Reshaping a minibinder against a Vibrio jasicida DUF4019 protein

The target is a DUF4019 domain-containing protein from Vibrio jasicida. Its binding site combines a face of beta strands, a proline-rich loop and an adjoining helical region.

Target sequence: MFRKLLILMMLWPFSVLASSGSSTQSALDWLKLVDDSQYQQSWIESSSLFQEQVSEQTWLGAMNSIRAPLAKVNSRKKISEEEMQSPPNVPAGEYVVFQFKTSFANKDDAIETVTVVKQDMQWRVVGYFIK

The starting design is a helical minibinder of 82 residues: QKKIKKKYSAEELIEFLKENKDNEDKVNEILEAMKGIPKEEWFELAEELMKFVEENPDISPKIEFYITMFIWMLLYKYLQNQ

This is the structural model for those sequences.
Amino acid sequence: MFRKLLILMMLWPFSVLASSGSSTQSALDWLKLVDDSQYQQSWIESSSLFQEQVSEQTWLGAMNSIRAPLAKVNSRKKISEEEMQSPPNVPAGEYVVFQFKTSFANKDDAIETVTVVKQDMQWRVVGYFIK
Amino acid sequence: QKKIKKKYSAEELIEFLKENKDNEDKVNEILEAMKGIPKEEWFELAEELMKFVEENPDISPKIEFYITMFIWMLLYKYLQNQ
């Protein structure tokens, strides 16, 4: 019984290293967590800047109220990508703002805005909005 | 960049935002002025800003990001005061 739990725990970590790449791929990898309702993990993997502005409990509440009712993603297409370095009211850094046109089971023609910041040579989410 | 000289209500600041939705510098000036709104009103202000973003799908992705980051800050600071 105890040995089976240890085997499962040892297999966990290898997926993370394979996912680092472009800012677009980092945004999509993070969105996969959200799509799979892994909201706690999506907060853990967000930028430190996001975590300082948004508590885990606030994030979970927002995702359960806004994202979860939209249900599964039927399609998602990147429609814009915009770089910036020193946005007002945020620390200086390398930022990319993406918009995706997304069809959810319960909402057609949504726009997802995902912003990532470069942190410790990785792209991490610092903003997410659905309209 | 000059700060707004007089104190404005949340309603007045939302109207300024509607009038300047395409001007990044003005949007950031207006958001800064919104920090002067009493903290007990910050939840309602966040709701009005969410409504503004939803009602104005043509604002640039950068301006949308500025507003939505500000919304998160309002919600976080409001909940800390409960």
């Amino acid at each position: 019984m105890f040995r089976k739990l240890l085997i499962l725990m040892m297999l966990w970590p290898f997926s993370v290293l394979a996912s680092s790449g472009s800012s677009t791929q980092s945004a999509l990898d993070w969105l996969k967590l959200v799509d799979d309702s892994q909201y706690q993990q999506s907060w853990i993997e967000s930028s430190s800047l996001f975590q300082e502005q948004v508590s885990e409990q606030t994030w979970l509440g927002a995702m359960n109220s806004i994202r979860a009712p939209l249900a599964k993603v039927n399609s998602r297409k990147k429609i814009s990508e915009e770089e910036m370095q020193s946005p007002p009211n945020v620390p200086a850094g390398e930022y990319v703002v993406f918009q995706f046109k997304t069809s959810f089971a319960n909402k057609d023609d949504a726009i997802e805005t995902v912003t990532v910041v470069k942190q410790d040579m990785q792209w991490r989410v610092v903003g997410y909005f659905i309209k | 960049q000059k700060k707004i000289k007089k104190k404005y209500s949340a309603e007045e600041l939302i109207e300024f935002l509607k009038e300047n939705k395409d001007n990044e510098d003005k949007v950031n000036e207006i958001l800064e002025a919104m920090k002067g709104i009493p903290k007990e009103e910050w939840f309602e202000l966040a709701e009005e800003l969410m409504k503004f973003v939803e009602e104005n799908p043509d604002i640039s992705p950068k301006i949308e990001f500025y507003i939505t980051m500000f919304i998160w800050m309002l919600l976080y600071k409001y909940l800390q005061n409960q």

The binder's fourth helix supplies most of the interface, running from the target's strands, past the loop spanning Pro87 to Pro91, to the region around target Trp59. Every structure and every effect on binding described here is computed, not measured. Each mutant is made from the working design, meaning the best design so far, and is compared with it.

The first mutant puts isoleucine in place of binder Glu64, a fourth-helix residue that hydrogen-bonds to target Gln99 and Thr113 and forms a salt bridge with Lys131. Against the working design, the swap is predicted to leave a far poorer binder. No reliable bound structure emerges, probably because a hydrocarbon side chain cannot satisfy these polar partners.

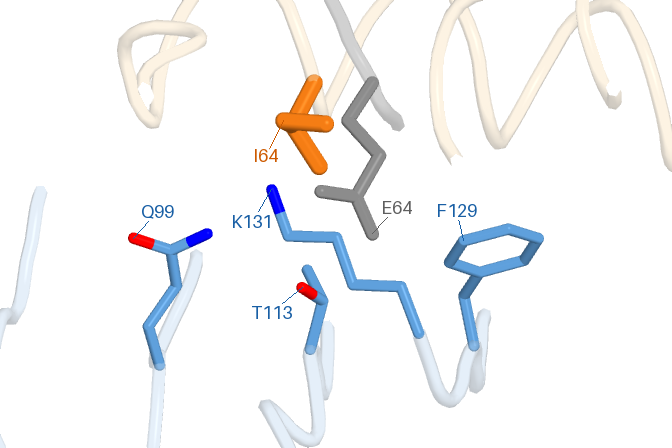
Isoleucine (orange) in place of binder Glu64 (gray), with target Gln99, Thr113, Phe129 and Lys131 in blue. These views use one predicted model apiece and draw its polar contacts as dashes; the discussion ignores those that don't recur across predictions.

The next mutant has tyrosine in place of both Lys35 and Phe65. Binder Lys35, on the second helix, only grazes target Asn89, while Phe65, on the fourth, nestles among target Met84, Val90, Thr115 and Val126. The prediction classes the pair as strongly affinity-reducing. The binder cannot be placed with confidence. Burying a hydroxyl in that greasy patch may be costly, but the two swaps are not separated.

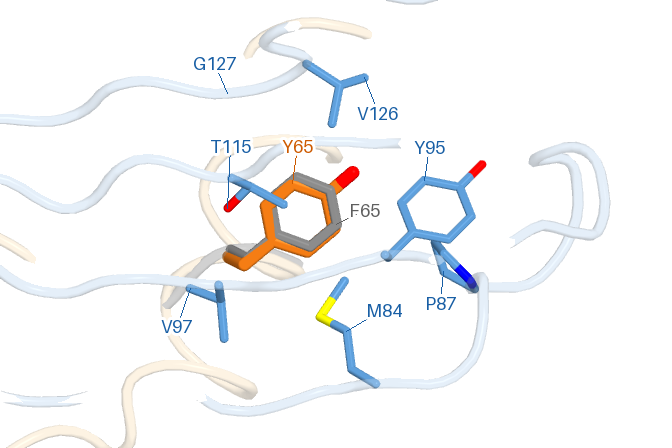
Tyrosine in place of binder Phe65, near target Met84, Tyr95, Val97, Thr115 and Val126.

Aspartate goes in place of binder Lys39, a third-helix residue with no lasting target contact. This variant, set against the working design, is expected to be a weaker binder. Its placement is uncertain, and the contacts do not explain the loss.

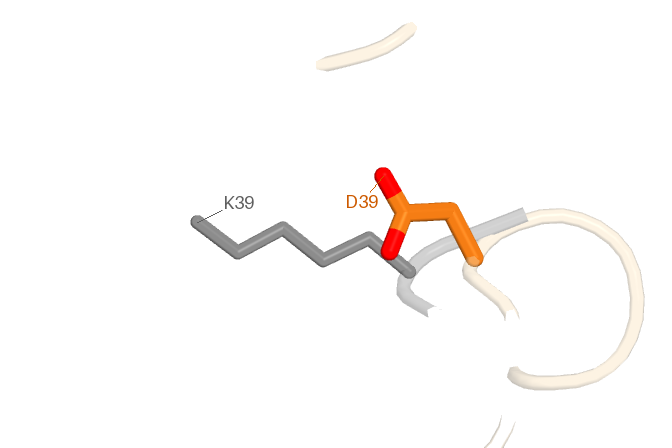
Aspartate in place of binder Lys39, with no target residue near enough to draw.

Valine is tried in place of binder Glu64, the partner of target Gln99, Thr113 and Lys131. When binding is modelled, the swap hurts it badly. No dependable complex results. Like isoleucine, valine offers neither charge nor side-chain hydrogen bonds, and its branching close to the backbone may also suit the helix poorly.

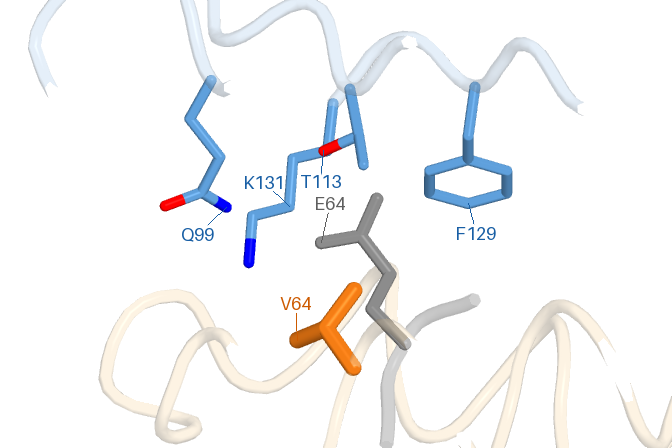
Valine in place of binder Glu64, beside target Gln99, Thr113 and Lys131.

Arginine goes in place of binder Pro61, which rests on target Val97 and Gln99 near the start of the fourth helix. The swap is predicted to leave a much poorer binder. With no trustworthy bound arrangement, the cause can only be inferred: a long, charged side chain may not fit where compact proline lies against the strands.

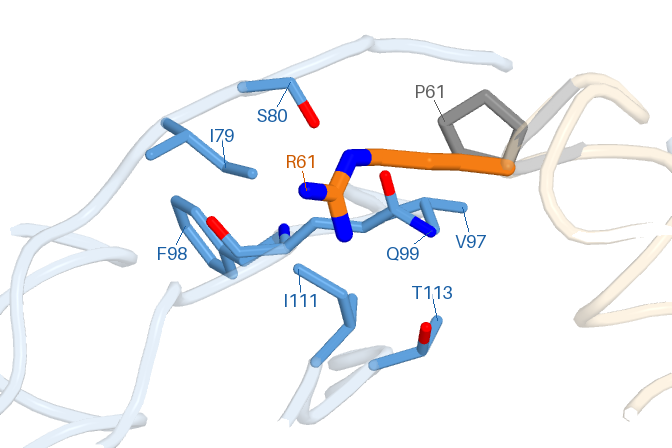
Arginine in place of binder Pro61, laid onto the earlier design's pose near target Ser80, Val97, Gln99 and Thr113.

Lysine goes in place of binder Tyr66, whose ring projects from the fourth helix onto target Pro87 and Pro88. The computed classification is affinity-reducing. The new contacts cannot be read reliably, but the nonpolar proline rings plausibly prefer an uncharged neighbor. The starting sequence remains the working design.

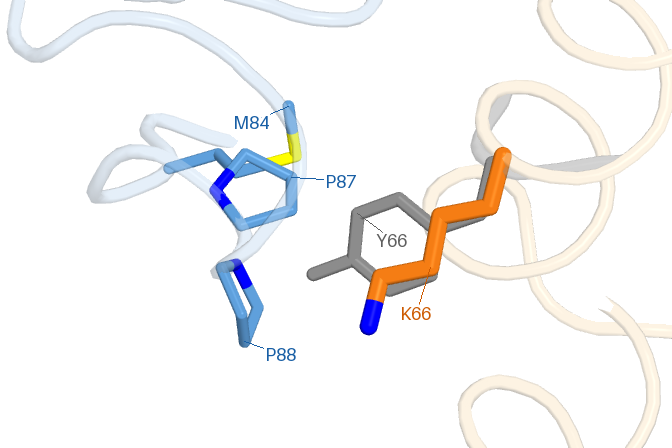
Lysine in place of binder Tyr66, beside target Met84, Pro87 and Pro88.

Tyrosine goes in place of binder Met69, a fourth-helix residue touching target Val126. Set against the working design, this variant is predicted to be a far stronger binder. Tyr69 keeps that contact, reaches target Val90 and Pro91, and hydrogen-bonds to target Gln53. Nearby, binder Pro61, Phe65 and Tyr66 gain contacts with target Glu82, Tyr95 and Met84, respectively. Tyrosine seems to link two parts of the site, offering its ring to the loop and its hydroxyl to the helical region. The swap joins the working design.

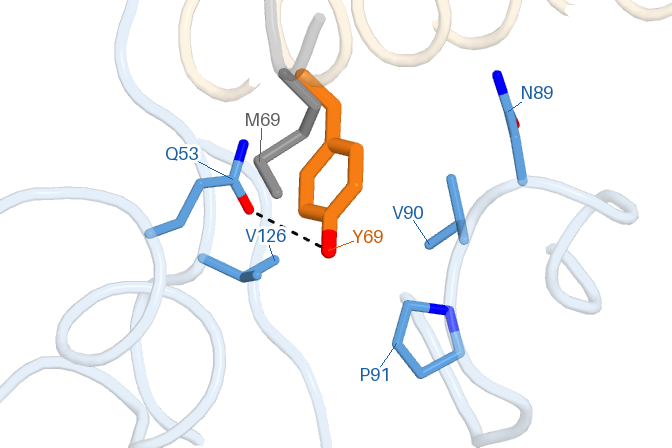
Tyrosine in place of binder Met69, among target Gln53, Val90, Pro91 and Val126.

Methionine goes in place of binder Tyr66, which now lies against target Met84 and Pro87. In the modelled complex, the swap helps binding. Met66 touches target Pro87 and Pro88 and makes a backbone hydrogen bond with Asn89. Binder Lys62 and Phe65 also reach target Pro87, although Lys62 leaves target Glu82 and binder Tyr69 leaves target Val126. A flexible, uncharged chain may follow the loop more closely than a rigid ring, without the charge that lysine brings. Met66 is carried forward.

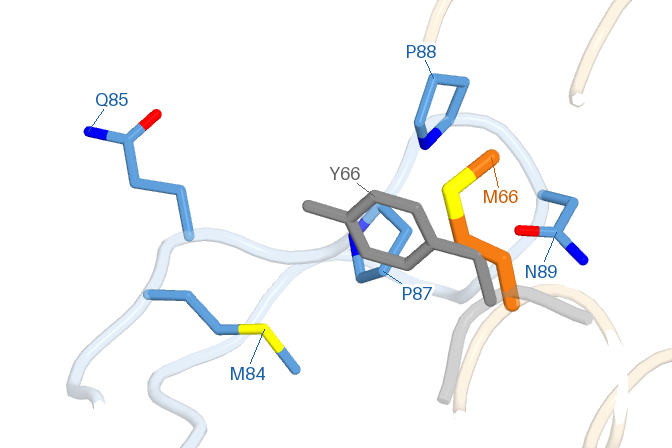
Methionine in place of binder Tyr66, along target Met84, Pro87, Pro88 and Asn89.

The next mutant has glutamine in place of Glu54 and histidine in place of Met73. Binder Glu54, on the third helix, leans on target Phe129, while Met73, on the fourth, brushes target Gln53. Together the swaps are predicted to make a better binder. Gln54 keeps target Phe129, adds Lys131 and hydrogen-bonds to the backbone of Ile130, whereas His73 remains marginal. The contacts point toward Gln54, but neither swap is tested alone. Both enter the working design.

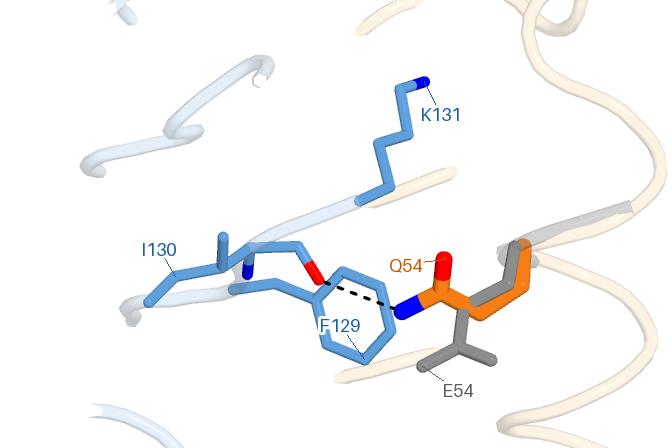
Glutamine in place of binder Glu54, beside target Phe129, Ile130 and Lys131.

Leucine goes in place of binder Ile4, in a loop, and alanine in place of Ile67, in the fourth helix. Neither isoleucine touches the target consistently. The prediction classes this mutant as affinity-reducing. The new residues also stay off the target, yet binder Gln54 loses target Ile130 and Lys131, and binder Phe65 loses target Pro87, while binder Met50 gains target Phe129. Altered packing within the binder may be shifting its binding face.

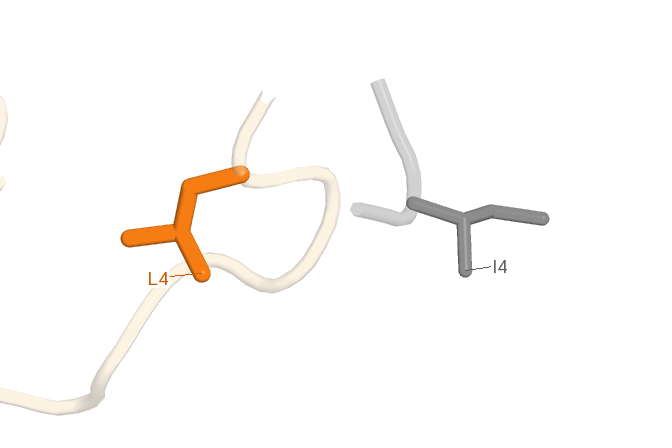
Leucine in place of binder Ile4, with the old binder laid onto the new pose and no target residue near enough to draw.

Asparagine goes in place of binder Glu64, which still bonds to target Gln99, Thr113 and Lys131. This variant is expected to bind far more weakly than the working design. Asn64 merely touches target Thr113, with the hydrogen bonds and salt bridge gone. Polarity alone appears insufficient, as asparagine lacks both the reach and the charge of glutamate.

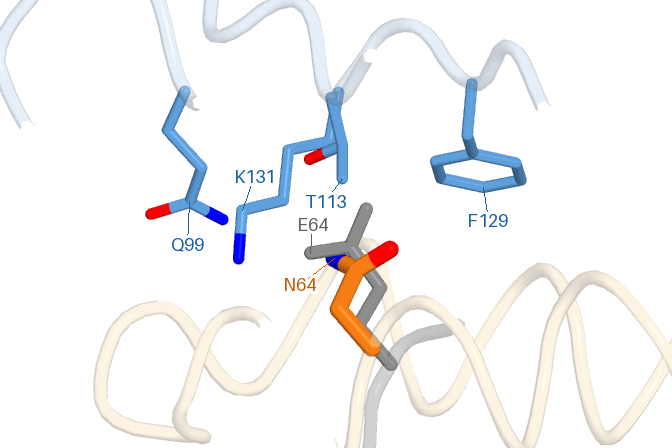
Asparagine in place of binder Glu64, near target Gln99, Thr113 and Lys131.

Tyrosine in place of Pro61 is paired with glutamine in place of Tyr69. Binder Pro61 sits on target Val97 and Gln99, and binder Tyr69 spans target Gln53, Val90 and Pro91. When binding is computed, the pair hurts it greatly. Tyr61 keeps proline's partners, adds target Glu82 and hydrogen-bonds to Ser80, while Gln69 trades tyrosine's contacts for a hydrogen bond to the backbone of target Val126. Binder Gln54, Pro57 and Glu64 all lose hydrogen bonding. The new bonds apparently fail to repay those lost, though neither swap can be blamed alone.

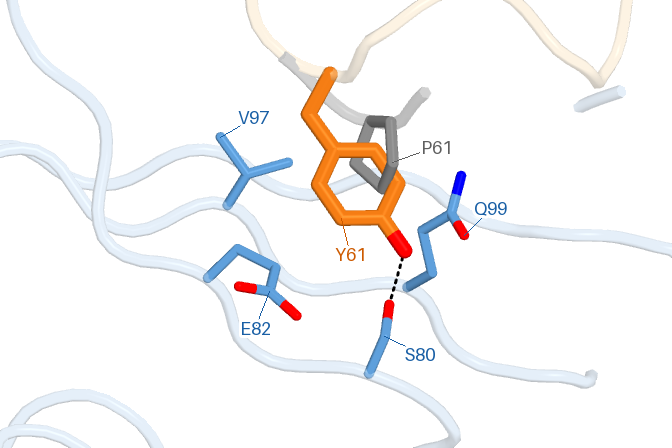
Tyrosine in place of binder Pro61, by target Ser80, Glu82, Val97 and Gln99.

Isoleucine goes in place of binder Asn28, which meets target Pro88 from the second helix, and tyrosine in place of binder Glu64, the partner of target Gln99, Thr113 and Lys131. The swaps are predicted to leave a far poorer binder. Ile28 still meets Pro88. Tyr64 lies against target Thr113, Phe129 and Lys131 without glutamate's polar bonds, and binder Pro57 loses its backbone bond to Lys131. Earlier single swaps make position 64 the likelier cause.

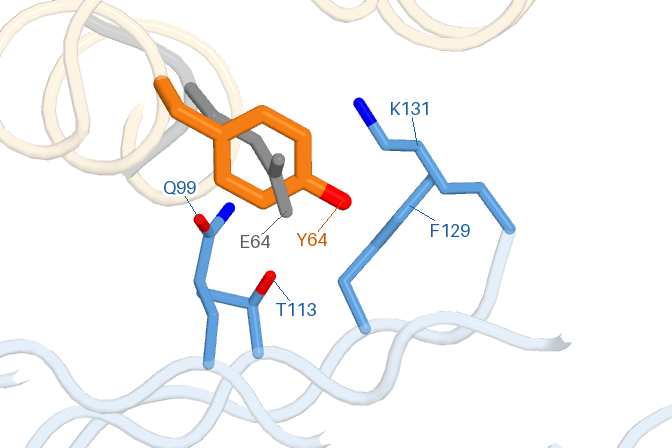
Tyrosine in place of binder Glu64, near target Gln99, Thr113, Phe129 and Lys131.

Valine goes in place of binder Phe65, now surrounded by target Met84, Pro87, Val90, Tyr95, Thr115 and Val126. The computed classification is strongly affinity-reducing. Val65 reaches only target Val97, and binder Met66 loses target Pro87 and its bond to Asn89, which binder Glu32 now engages. Valine is hydrophobic but probably too small to fill this pocket.

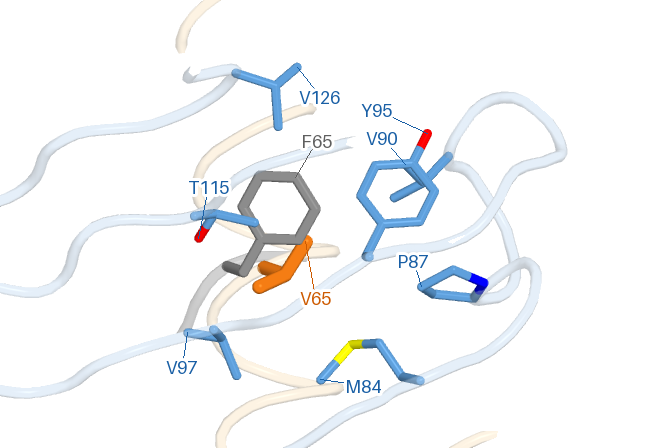
Valine in place of binder Phe65, among target Met84, Val90, Tyr95, Val97 and Val126.

Tyrosine goes in place of binder Met50, a third-helix residue that skims target Phe129. Set against the working design, the variant is predicted to be a roughly equivalent binder. Tyr50 settles against Phe129, but the extra contact seems to add little, perhaps because binder Val53, Gln54 and Thr68 already cover that ring. Met50 stays.

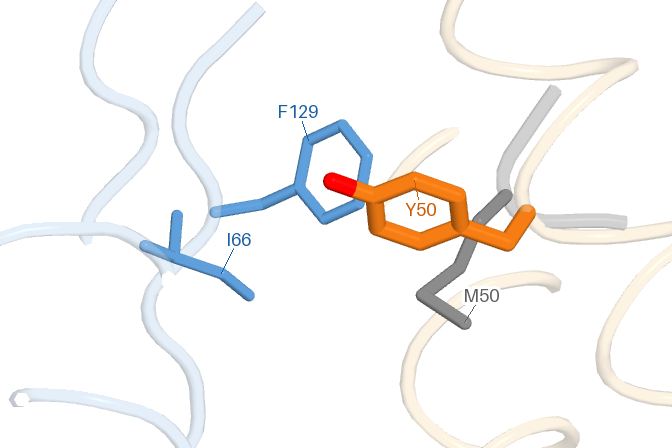
Tyrosine in place of binder Met50, near target Ile66 and Phe129.

Tyrosine in place of binder Met50, beside target Phe129, is now combined with glutamate in place of binder Leu79, which touches target Thr58 from the end of the fourth helix. In the prediction, the pair neither helps nor hurts binding appreciably. Tyr50 contacts target Ile66 and Phe129, and Glu79 hydrogen-bonds to Thr58. Since Tyr50 alone changes little, exchanging packing for a hydrogen bond at position 79 looks like an even trade. Neither swap is kept.

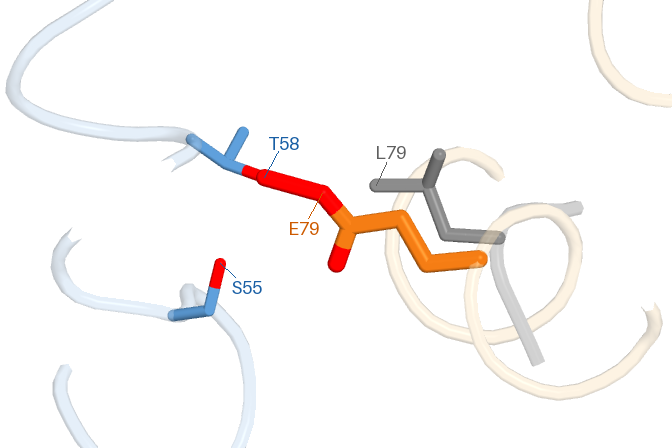
Glutamate in place of binder Leu79, beside target Ser55 and Thr58.

Valine goes in place of both Lys62 and Phe65 on the binder's fourth helix. Lys62 lies along target Met84 and Pro87, and Phe65 fills the neighboring pocket. The swaps are predicted to leave a much poorer binder. Val62 retains only Met84, Val65 touches target Met84, Val97 and Thr115, and binder Met66 again loses loop contacts. Removing the ring could account for the result by itself, so the effect of Val62 is unclear.

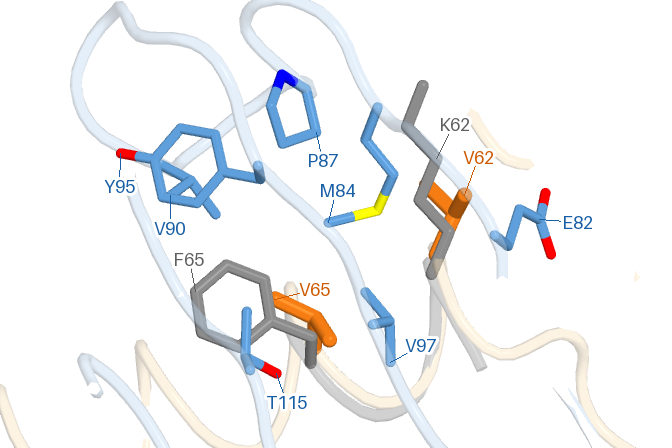
Valines in place of binder Lys62 and Phe65, near target Glu82, Met84, Pro87, Val97 and Thr115.

Glutamine goes in place of binder Glu64, bonded to target Gln99, Thr113 and Lys131, and isoleucine in place of binder Met66, which follows target Pro87 to Asn89. The prediction classes the mutant as affinity-reducing. Gln64 hydrogen-bonds to Thr113 and Lys131 but lacks the salt bridge and the bond to Gln99, while Ile66 holds only Pro87. Glutamine's matching length may explain why the loss is milder than with other swaps at position 64, though the two changes cannot be disentangled.

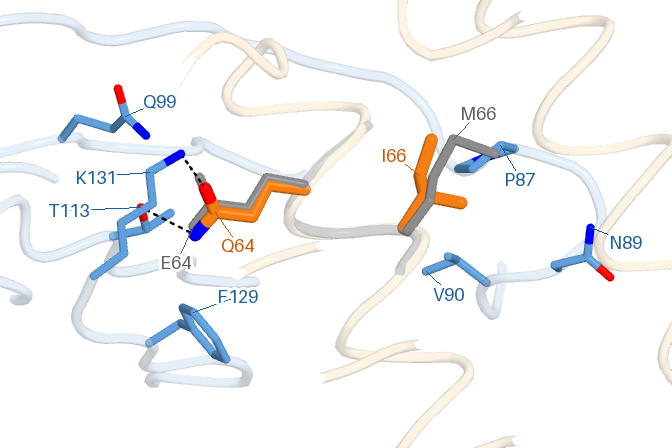
Glutamine in place of binder Glu64 and isoleucine in place of Met66, near target Pro87, Asn89, Gln99, Thr113 and Lys131.

The best design overall carries Gln54, Met66, Tyr69 and His73. It is predicted to bind far better than the starting design, and its interface is modelled with confidence.

Final sequence: QKKIKKKYSAEELIEFLKENKDNEDKVNEILEAMKGIPKEEWFELAEELMKFVQENPDISPKIEFMITYFIWHLLYKYLQNQ

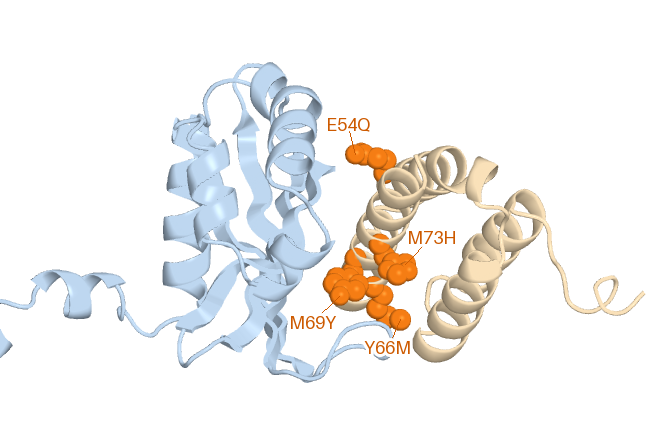
The whole final complex, with the target in pale blue, the binder in pale orange and the side chains that differ from the start as orange spheres.

Against this target, the predictions favor a helix that presents polar and hydrophobic anchors side by side. Binder position 64 calls for glutamate, with the length and charge to engage target Gln99, Thr113 and Lys131. Position 65 calls for a large nonpolar ring, phenylalanine, in the pocket around target Met84, Val90 and Val126. Tyrosine at binder position 69 joins target Gln53 to the proline-rich loop, and flexible, uncharged methionine at 66 follows that loop. Compact proline suits 61. Glutamine at 54 reaches the target's last strand, though it is favored only as tested, together with histidine at 73. Binder Trp72 contacts target Phe50, Val54 and Trp59 but is never varied, while binder positions 50 and 79 tolerate the swaps tried.

The predictions disfavor hydrophobic, shortened or aromatic replacements at 64, a small side chain at 65, arginine at 61 and lysine at 66. They also counsel care away from the interface, since aspartate at 39 and the paired swaps at 4 and 67 lower predicted binding from positions that have no steady contact with the target.